# Binder replacements against a LytTR family regulator

The target is a LytTR family transcriptional regulator from Bombilactobacillus apium.

Target sequence (residues named without a prefix): MAMTQFLFFETDNRQVQAHTQHEIYQTRLHLYELEQLLPRSFMCISKSTILNLNAIYGIEYTVSSTRITFQETAKQVYVSRKYYQQLRQYLTGGSSL

Starting antibody Fv (heavy chain H: and light chain L:, each numbered sequentially): VH: QVQLVQSGAEVKKPGSSVKVSCKASGGNIRYLIISWVRQAPGQGLEWMGWINLEAGATNYAQKFQGRVIITADESSNTAYMELNSLKSEDTAVYYCAKLYPLEVSGSYLESPFAFDIWGQGTMVTVSS VL: DIVLTQTPLSLPVSLGDQASISCRSSQSLLLSRGINSLHWYLQKPGQSPKLLIYKASNRASGVPDRFSGSGSGTDFTLKISRVEAEDLGVYFCSQQLNITTATFGAGTKLELK

Co-folded model of the target and the binder:
């Protein structure tokens, strides 16, 4: 199974879960370990979530949050304020607006 | 089918540096995690660190932090380990090895972290 | 760091004997779901190490079924049901629970009497 099939990795402070469109996989790895094993297209978007940037289907902005949606699933993740500028810089190819 | 072929033996003086190469064939080094492990004469194995080009990550054992530089060049399909400020205690055979990092098994993403393919080794002798 | 202690350090055998090698870890290598992060390598004379057993009990590709690994937590065993000449060499256990540190046992030399 290719790592690019994962949409995101998310922790609840005890264990990291790896998400595909239809499945959830448990892993013993911490997020910081996963950052060193996953392709650069995976990026932290909060203290608890690593996102596959190539899997983004939609981005929905609100006053207080940014929500990421994925194709053919109801799964979603939220970008924390601290990580928003890093994500935007990557998505725009480094261009600042 | 991946194979790792290392550069030849070297004799070095204390205080100098050595750079050992590890060329991959049967696979693209961008998608391999290459670790370096050494074995002093008559002694066991000692992990030095690894590189993951695809992730843009390197990691070094604490003992070697500041003296070892691990790099890789995708165009030549080759990883390198450079050890600086050599001492006689650095006399060893230096191996590169491929890490087997992750596999899906049932509802789990397992992390074996085994070394499944090894280079033939490079003897580095440090003597005055 | 996690210390791996192998016994014996030298194991003299005759061809056809059963051999048993122990590896004891200073910390549990047991992960959830019964998976153990403990591996075995064989280094034949003049050669590099080769992966023999991974995750305590899984044979690597091409490894004969006379090799078996067992154990859990802190105590692990490698068994060879009938020693052949090609099995002679030094056996190492290893662990890498995380990506930052791997450690190895001191080795067990399997040699002819």
């Amino acid at each position: 199974m290719a790592m690019t099939q994962f949409l995101f990795f998310e922790t609840d402070n005890r264990q990291v879960q790896a998400h595909t469109q239809h499945e959830i996989y448990q892993t013993r790895l911490h997020l910081y370990e996963l950052e060193q094993l996953l392709p650069r297209s995976f990026m932290c978007i909060s203290k608890s979530t690593i996102l596959n940037l190539n899997a983004i289907y939609g981005i929905e902005y609100t006053v207080s949050s940014t929500r990421i949606t994925f194709q053919e699933t109801a799964k979603q993740v939220y970008v924390s304020r601290k990580y928003y500028q890093q994500l935007r810089q990557y998505l725009t190819g480094g261009s600042s607006l | 089918q991946v194979q790792l072929v290392q550069s030849g033996a070297e004799v070095k003086k204390p205080g100098s540096s050595v750079k050992v190469s590890c060329k991959a064939s049967g696979g693209n080094i961008r998608y391999l995690i290459i670790s370096w492990v050494r074995q002093a004469p008559g002694q066991g194995l000692e992990w030095m660190g690894w590189i993951n080009l695809e992730a843009g990550a390197t990691n070094y054992a604490q003992k070697f932090q500041g003296r070892v530089i691990i790099t890789a060049d995708e165009s030549s399909n080759t990883a390198y380990m450079e050890l600086n400020s050599l001492k006689s205690e650095d006399t060893a055979v230096y191996y590169c090895a491929k890490l087997y990092p992750l596999e899906v098994s049932g509802s789990y993403l397992e992390s074996p972290f085994a070394f499944d393919i090894w280079g033939q080794g490079t003897m580095v002798t440090v003597s005055s | 760091d996690i210390v791996l202690t192998q016994t014996p350090l030298s194991l003299p055998v005759s061809l056809g004997d059963q051999a048993s090698i122990s590896c004891r870890s200073s910390q549990s290598l047991l992960l959830s779901r019964g998976i153990n992060s403990l591996h075995w390598y064989l280094q034949k004379p003049g050669q590099s190490p080769k992966l023999l057993i991974y995750k305590a009990s899984n044979r690597a590709s091409g490894v004969p079924d006379r090799f078996s690994g067992s154990g859990s937590g802190t105590d692990f065993t490698l068994k060879i049901s009938r020693v052949e000449a090609e099995d002679l060499g030094v056996y190492f256990c290893s662990q890498q629970l995380n990506i930052t540190t791997a450690t190895f046992g001191a080795g067990t030399k399997l040699e002819l009497k």

All structures and outcomes here are computed, not measured in experiments.

## H:Tyr108 to Thr and H:Leu109 to Phe

Problem: In CDR-H3, H:Tyr108 rests against Gln26, while H:Leu109 contacts Met3, Phe6 and Phe9 and hydrogen-bonds through its backbone to Gln26 and Thr27. Do Thr and Phe, respectively, hold the target more firmly?

Solution: No, less firmly, by prediction, so the starting Fv remains the working design. H:Phe109 adds packing with Thr27 and Leu29, but H:Thr108 only grazes Tyr25 and Gln26. Either the lost ring at H:108 or the added bulk at H:109 could be responsible.

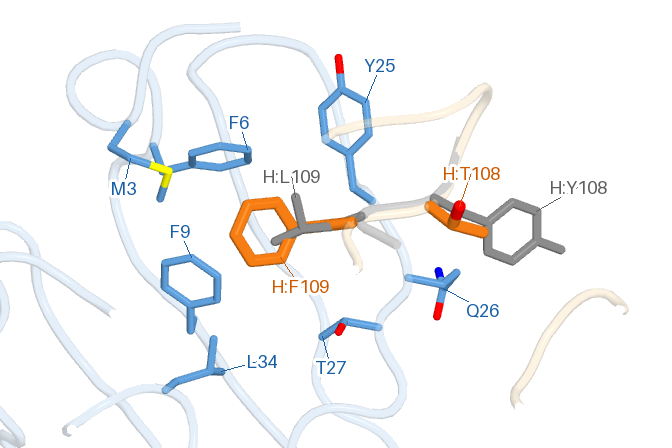
H:Tyr108 to Thr and H:Leu109 to Phe, with old side chains gray, new ones orange, and target residues, including Phe6, Phe9 and Gln26, blue. Each close-up shows one of several predicted models, with close polar atoms joined by dashes; some don't hold up in repeat predictions, and the text doesn't count them.

## H:Val104 to Ile and H:Ser111 to Gln

Problem: In CDR-H3, H:Val104 touches Met1 and Tyr25, while H:Ser111 hydrogen-bonds to Arg28 and touches Leu29. Which binds more strongly, the Ile and Gln mutant or the working design?

Solution: Neither; they are predicted to be about equal, and the working design stays. H:Ile104 keeps both partners, as suits a similar hydrophobic residue. H:Gln111 keeps Leu29 but loses the Arg28 bonds, perhaps offset by a new one from the L:Leu31 backbone.

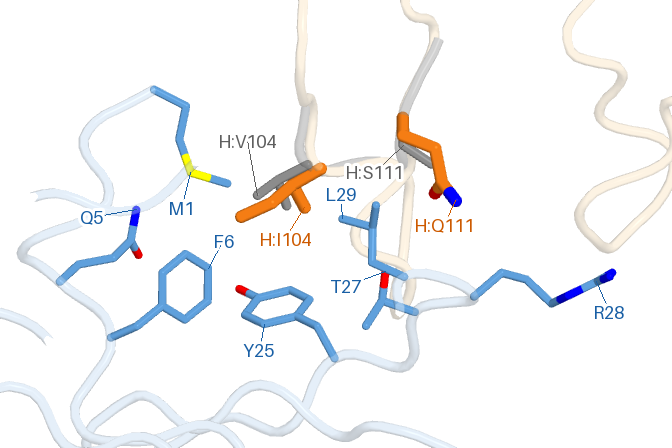
H:Val104 to Ile and H:Ser111 to Gln, with Met1, Tyr25, Arg28 and Leu29.

## H:Leu109 to Asn

Problem: H:Leu109 sits among Met3, Phe6 and Phe9. Would you keep or drop a mutant with the similarly sized, polar Asn?

Solution: Drop it; predicted binding suffers greatly. No reliable bound arrangement emerges, so the new contacts are unknown. An amide is probably costly to bury among these nonpolar side chains.

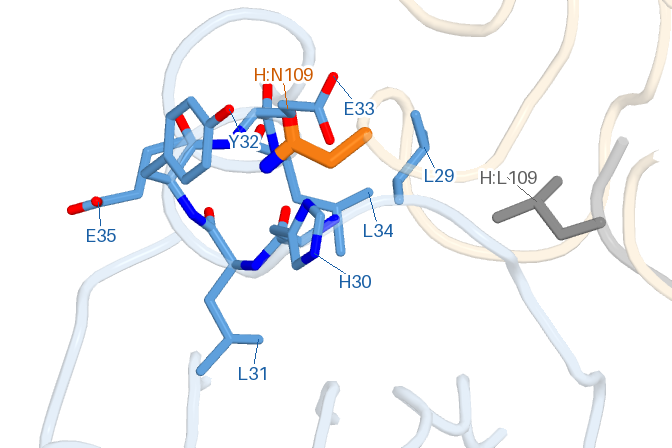
H:Leu109 to Asn, laid onto the earlier design's pose, with target residues Leu29 through Glu35.

## H:Ala55 to Trp and L:Ile99 to Tyr

Problem: H:Ala55 in CDR-H2 touches Gln36, and L:Ile99 in CDR-L3 lies against the helical residues Glu33, Gln36 and Leu37. How does predicted affinity change with Trp and Tyr in their places?

Solution: It falls sharply, and the mutant is discarded. The complex cannot be modelled with confidence. Large rings may crowd the helix, though neither replacement can be blamed individually.

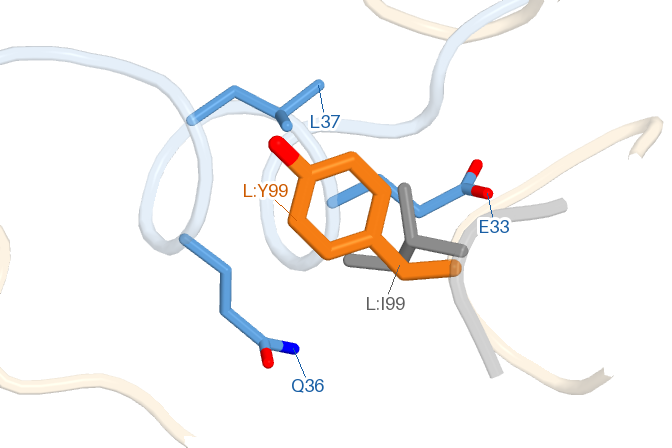
L:Ile99 to Tyr, laid onto the earlier design's pose, with Glu33, Gln36 and Leu37.

## H:Val104 to Glu

Problem: H:Val104 nestles against Met1 and Tyr25. What would you expect from Glu here?

Solution: Expect much weaker binding, so Val stays. Without a trustworthy pose, the reason is a guess: a carboxylate would give up water for a largely nonpolar patch that accepts Val and Ile.

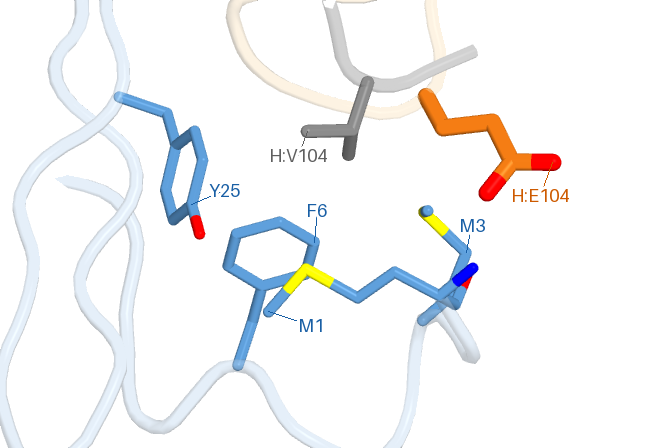
H:Val104 to Glu, laid onto the earlier design's pose, with Met1, Met3, Phe6 and Tyr25.

## H:Glu54 to Asp and H:Ala55 to Ser

Problem: In CDR-H2, H:Glu54 touches Pro39 and shares a backbone hydrogen bond with Arg40, while H:Ala55 touches Gln36. Briefly, what is the expected effect of Asp and Ser?

Solution: They are expected to enhance binding, and both enter the working design. H:Asp54 packs against Pro39 and Arg40, hydrogen-bonding to the latter through both side chain and backbone. H:Ser55 adds a bond to the Gln36 backbone. Short polar side chains seem suited to this exposed target backbone, though their contributions are not separated.

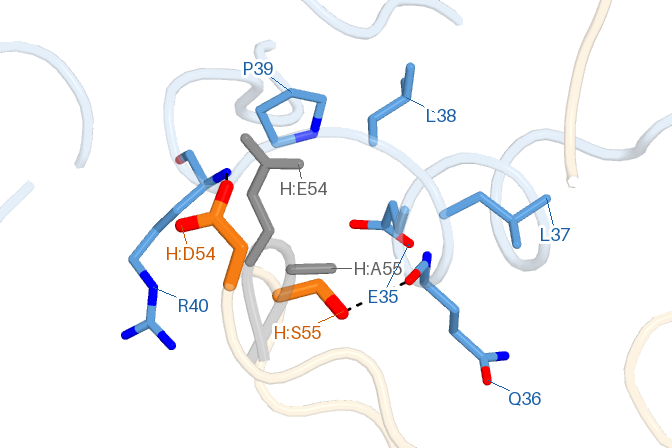
H:Glu54 to Asp and H:Ala55 to Ser, with Gln36, Pro39 and Arg40.

## H:Leu102 to Phe

Problem: H:Leu102 in CDR-H3 contacts Met3 and Leu37. Does Phe leave the target more firmly bound?

Solution: Yes, more firmly, as modelled, and the replacement is carried forward. H:Phe102 keeps both contacts and also reaches Leu34 and Leu38. The ring probably fills a hydrophobic pocket more completely, outweighing a lost hydrogen bond between H:Leu109 and Thr27.

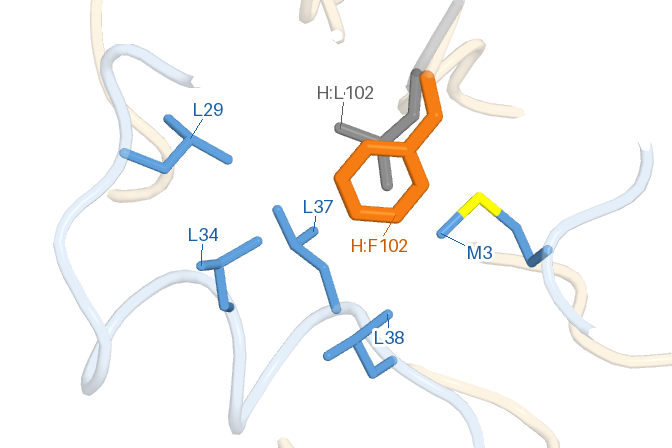
H:Leu102 to Phe, with Met3, Leu34, Leu37 and Leu38.

## H:Leu109 to His

Problem: H:Leu109 still meets Met3, Phe6 and Phe9 and pairs with the Gln26 backbone. Rank the His mutant against the working design.

Solution: The working design is predicted to bind far more strongly and is retained. H:His109 keeps the backbone bond and Phe6, and gains Tyr25, but loses Met3 and Phe9. As with Asn, polarity seems ill suited to this cluster.

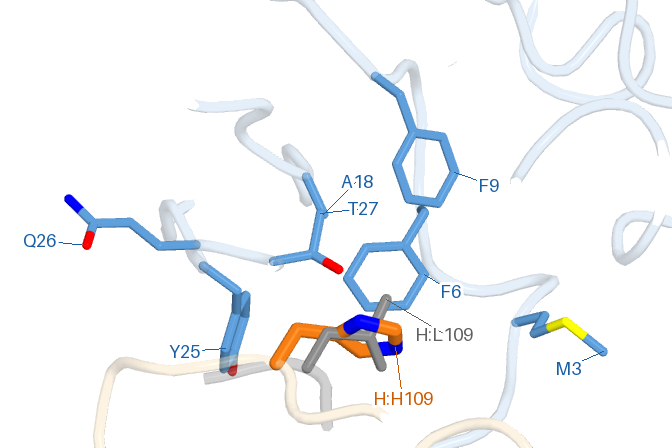
H:Leu109 to His, with Met3, Phe6, Phe9 and Tyr25.

## H:Phe102 to Arg and H:Gly106 to Arg

Problem: H:Phe102 contacts Met3, Leu34, Leu37 and Leu38, while H:Gly106, in the same loop, just brushes Tyr25. Would you keep or drop the double Arg mutant?

Solution: Drop it; computed binding suffers badly. H:Arg106 leans on Tyr25, but H:Arg102 finds no lasting partner, and H:Ile33 and H:Trp50 lose Leu37. Emptying the hydrophobic pocket is a plausible cause, although H:Arg106 may contribute.

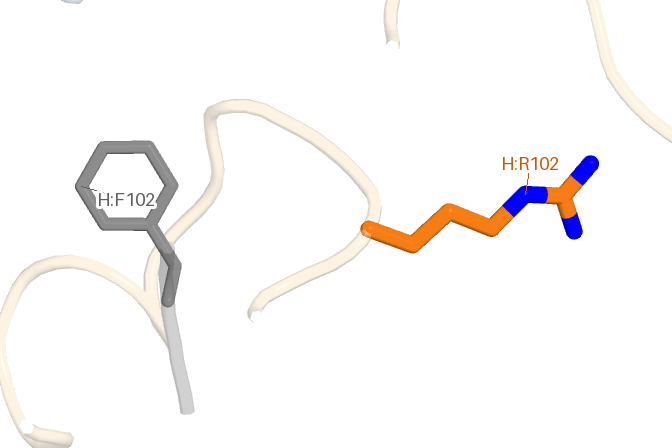
H:Phe102 to Arg, with the old binder laid onto the new pose and no target residue near enough to draw.

## H:Ile33 to Phe

Problem: H:Ile33 in CDR-H1 touches Leu37. Describe the change in predicted affinity with Phe.

Solution: Predicted affinity falls, so Ile stays. H:Phe33 still touches Leu37, but H:Asn52 loses its bond to that residue's backbone, and H:Phe102 trades Leu38 for Leu29. The larger side chain may displace its neighbors.

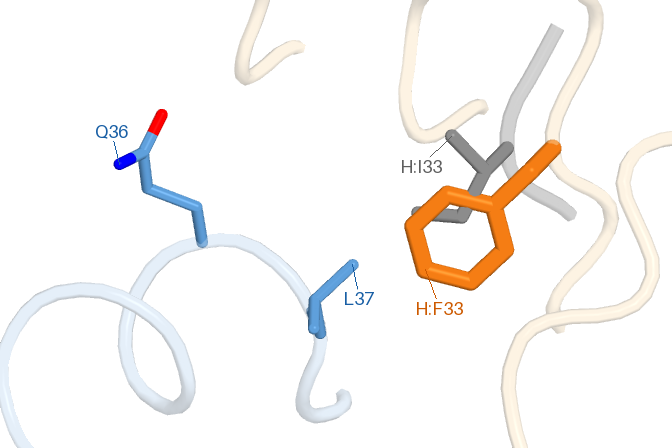
H:Ile33 to Phe, with Gln36 and Leu37.

## H:Asp54 to Glu and L:Leu97 to Ala

Problem: H:Asp54 engages Pro39 and Arg40, and the backbone of L:Leu97 in CDR-L3 hydrogen-bonds to Arg28. What would you expect from Glu and Ala?

Solution: Expect weaker binding; neither is adopted. L:Ala97 preserves the Arg28 bond, while H:Glu54 keeps Pro39 but holds Arg40 only backbone to backbone. H:Ile33 and H:Trp50 also lose Leu37. Glu may be too long to bond as Asp does, but the pair leaves the cause open.

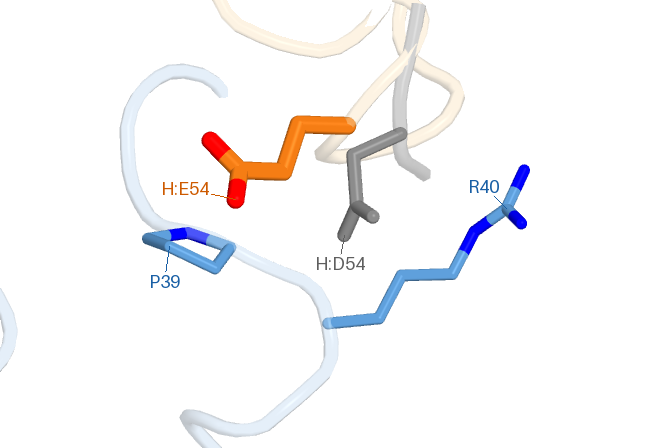
H:Asp54 to Glu, with Pro39 and Arg40.

## H:Tyr108 to Phe

Problem: H:Tyr108 lies against Gln26. In short, what should Phe, which lacks the hydroxyl, do to binding?

Solution: It is expected to have essentially no effect, and Tyr stays. H:Phe108 keeps the Gln26 contact, suggesting the hydroxyl is dispensable. H:Leu109 loses Met3 without evident cost.

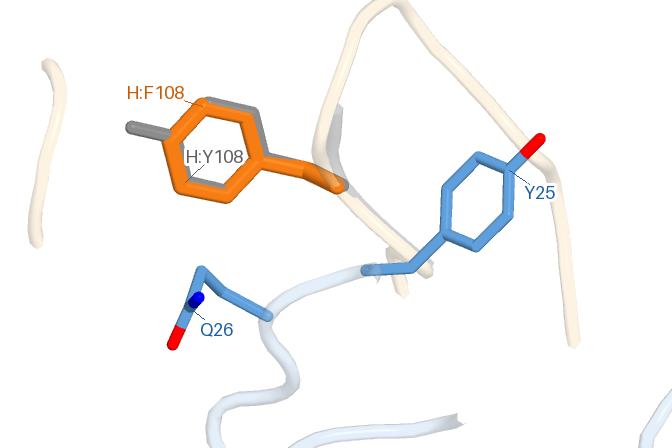
H:Tyr108 to Phe, with Tyr25 and Gln26.

## H:Phe102 to Tyr

Problem: H:Phe102 is surrounded by Met3, Leu34, Leu37 and Leu38. Does Tyr, with its added hydroxyl, hold the target more firmly?

Solution: No, far less firmly, by prediction, so Phe remains. H:Tyr102 touches Met3 and hydrogen-bonds to its backbone but loses the leucines. Satisfying the hydroxyl apparently draws the ring away from its hydrophobic partners.

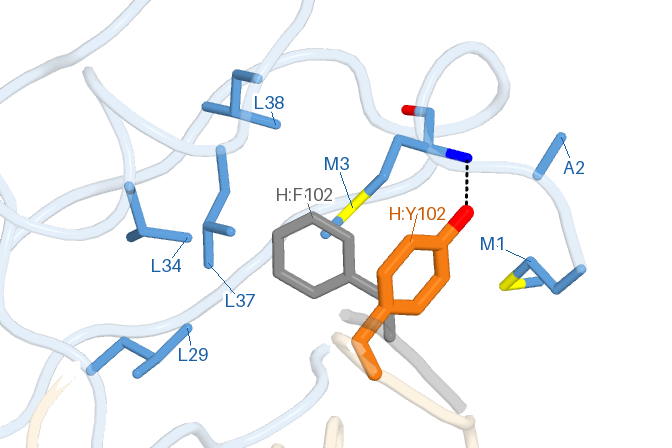
H:Phe102 to Tyr, with Met3, Leu34, Leu37 and Leu38.

## H:Ser107 to Gly and H:Ser111 to Gly

Problem: In CDR-H3, H:Ser107 pairs with the Gln26 backbone, while H:Ser111 touches Leu29 and bonds through its backbone to Arg28. Which binds more strongly, the double Gly mutant or the working design?

Solution: The working design, by a wide predicted margin, so it stands. H:Gly107 keeps its bond, but H:Gly111 has no persistent contact; H:Phe102 also loses Leu38, and H:Leu109 loses Met3. Either glycine, or both, may make the loop too flexible.

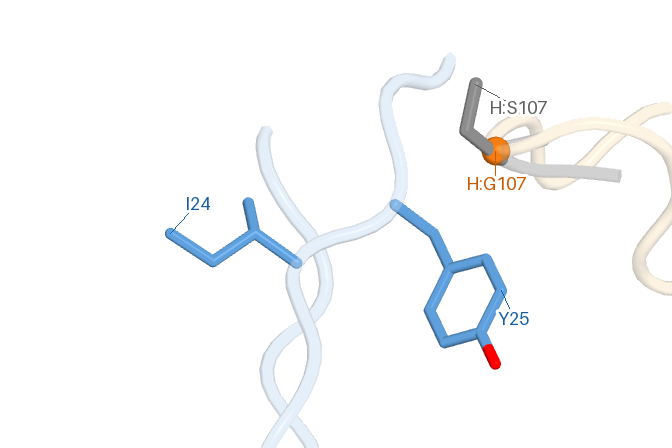
H:Ser107 to Gly, with Ile24 and Tyr25.

## L:Asn98 to Ser

Problem: L:Asn98 in CDR-L3 only skims Glu33. Would you keep or drop the Ser mutant?

Solution: Either way; predicted binding hardly shifts, and Asn is retained. L:Ser98 meets Glu33 just as lightly, so this side chain probably contributes little.

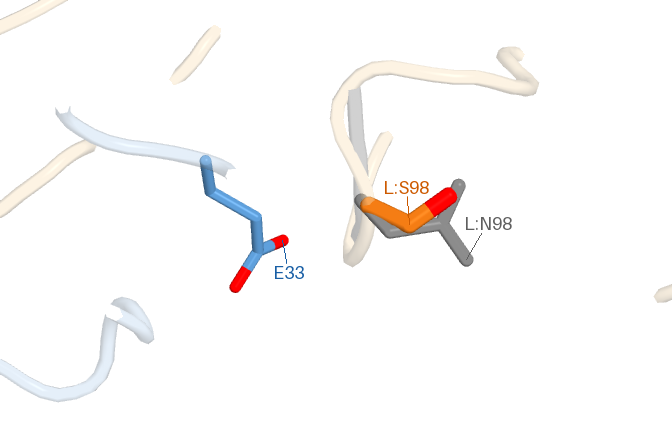
L:Asn98 to Ser, with Glu33.

## H:Tyr31 to Ile and H:Ser107 to Asn

Problem: H:Tyr31 in CDR-H1 rests on Pro39, and H:Ser107 bonds backbone to backbone with Gln26. How does predicted affinity respond to Ile and Asn?

Solution: It holds about steady, and the working design is unchanged. H:Ile31 keeps Pro39 and adds Met3, without apparent gain. H:Asn107 preserves the Gln26 bond, presumably because that bond needs no particular side chain.

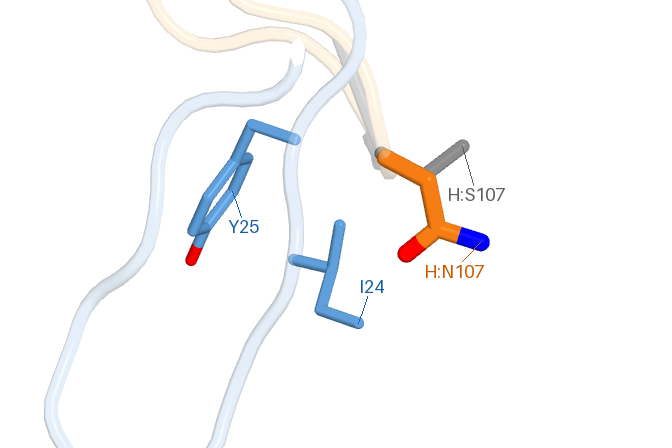
H:Ser107 to Asn, with Ile24 and Tyr25.

## H:Asp54 to Leu

Problem: H:Asp54 touches Pro39 and Arg40, with its side chain bonded to the Arg40 backbone. What would you expect from Leu?

Solution: Expect weaker binding, so Asp stays. H:Leu54 keeps Pro39 but, like Glu, holds Arg40 only backbone to backbone, and some neighboring contacts with Leu37 and Leu38 disappear. This position seems to need both short reach and a hydrogen-bond acceptor.

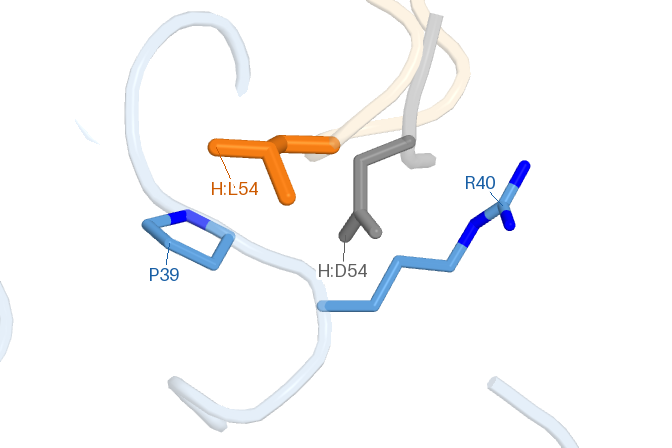
H:Asp54 to Leu, with Pro39 and Arg40.

## The final design and what this target wants

The best design carries H:Glu54 to Asp, H:Ala55 to Ser and H:Leu102 to Phe. It is predicted to bind far better than the start, with a confidently modelled interface.

Final sequence: VH: QVQLVQSGAEVKKPGSSVKVSCKASGGNIRYLIISWVRQAPGQGLEWMGWINLDSGATNYAQKFQGRVIITADESSNTAYMELNSLKSEDTAVYYCAKLYPFEVSGSYLESPFAFDIWGQGTMVTVSS VL: DIVLTQTPLSLPVSLGDQASISCRSSQSLLLSRGINSLHWYLQKPGQSPKLLIYKASNRASGVPDRFSGSGSGTDFTLKISRVEAEDLGVYFCSQQLNITTATFGAGTKLELK

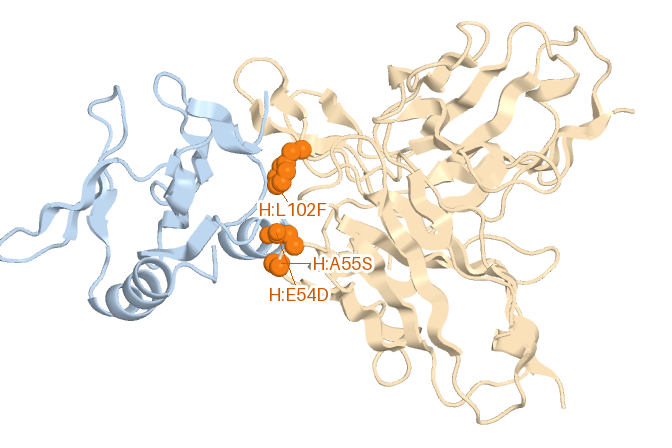
The whole final complex, with the target pale blue, the binder pale orange and the side chains that differ from the start as orange spheres.

The predictions favor well-fitted hydrophobic anchors in CDR-H3: Phe at H:102 against Met3, Leu34, Leu37 and Leu38; Leu at H:109 against Met3, Phe6 and Phe9; and Val or Ile at H:104 against Met1 and Tyr25. The loop also pairs with the Gln26 backbone and accepts either Tyr or Phe at H:108.

Along Gln36 to Arg40, they favor short polar side chains that reach the target backbone, notably H:Asp54, adopted together with H:Ser55. The unchanged H:Asn52 bonds to the same stretch, and framework H:Glu74 forms a salt bridge with Arg40.

They argue against charge or polarity at the hydrophobic anchors, even a single hydroxyl at H:102, and against Phe at H:33. Paired replacements also caution against glycines at H:107 and H:111 and large rings at H:55 and L:99.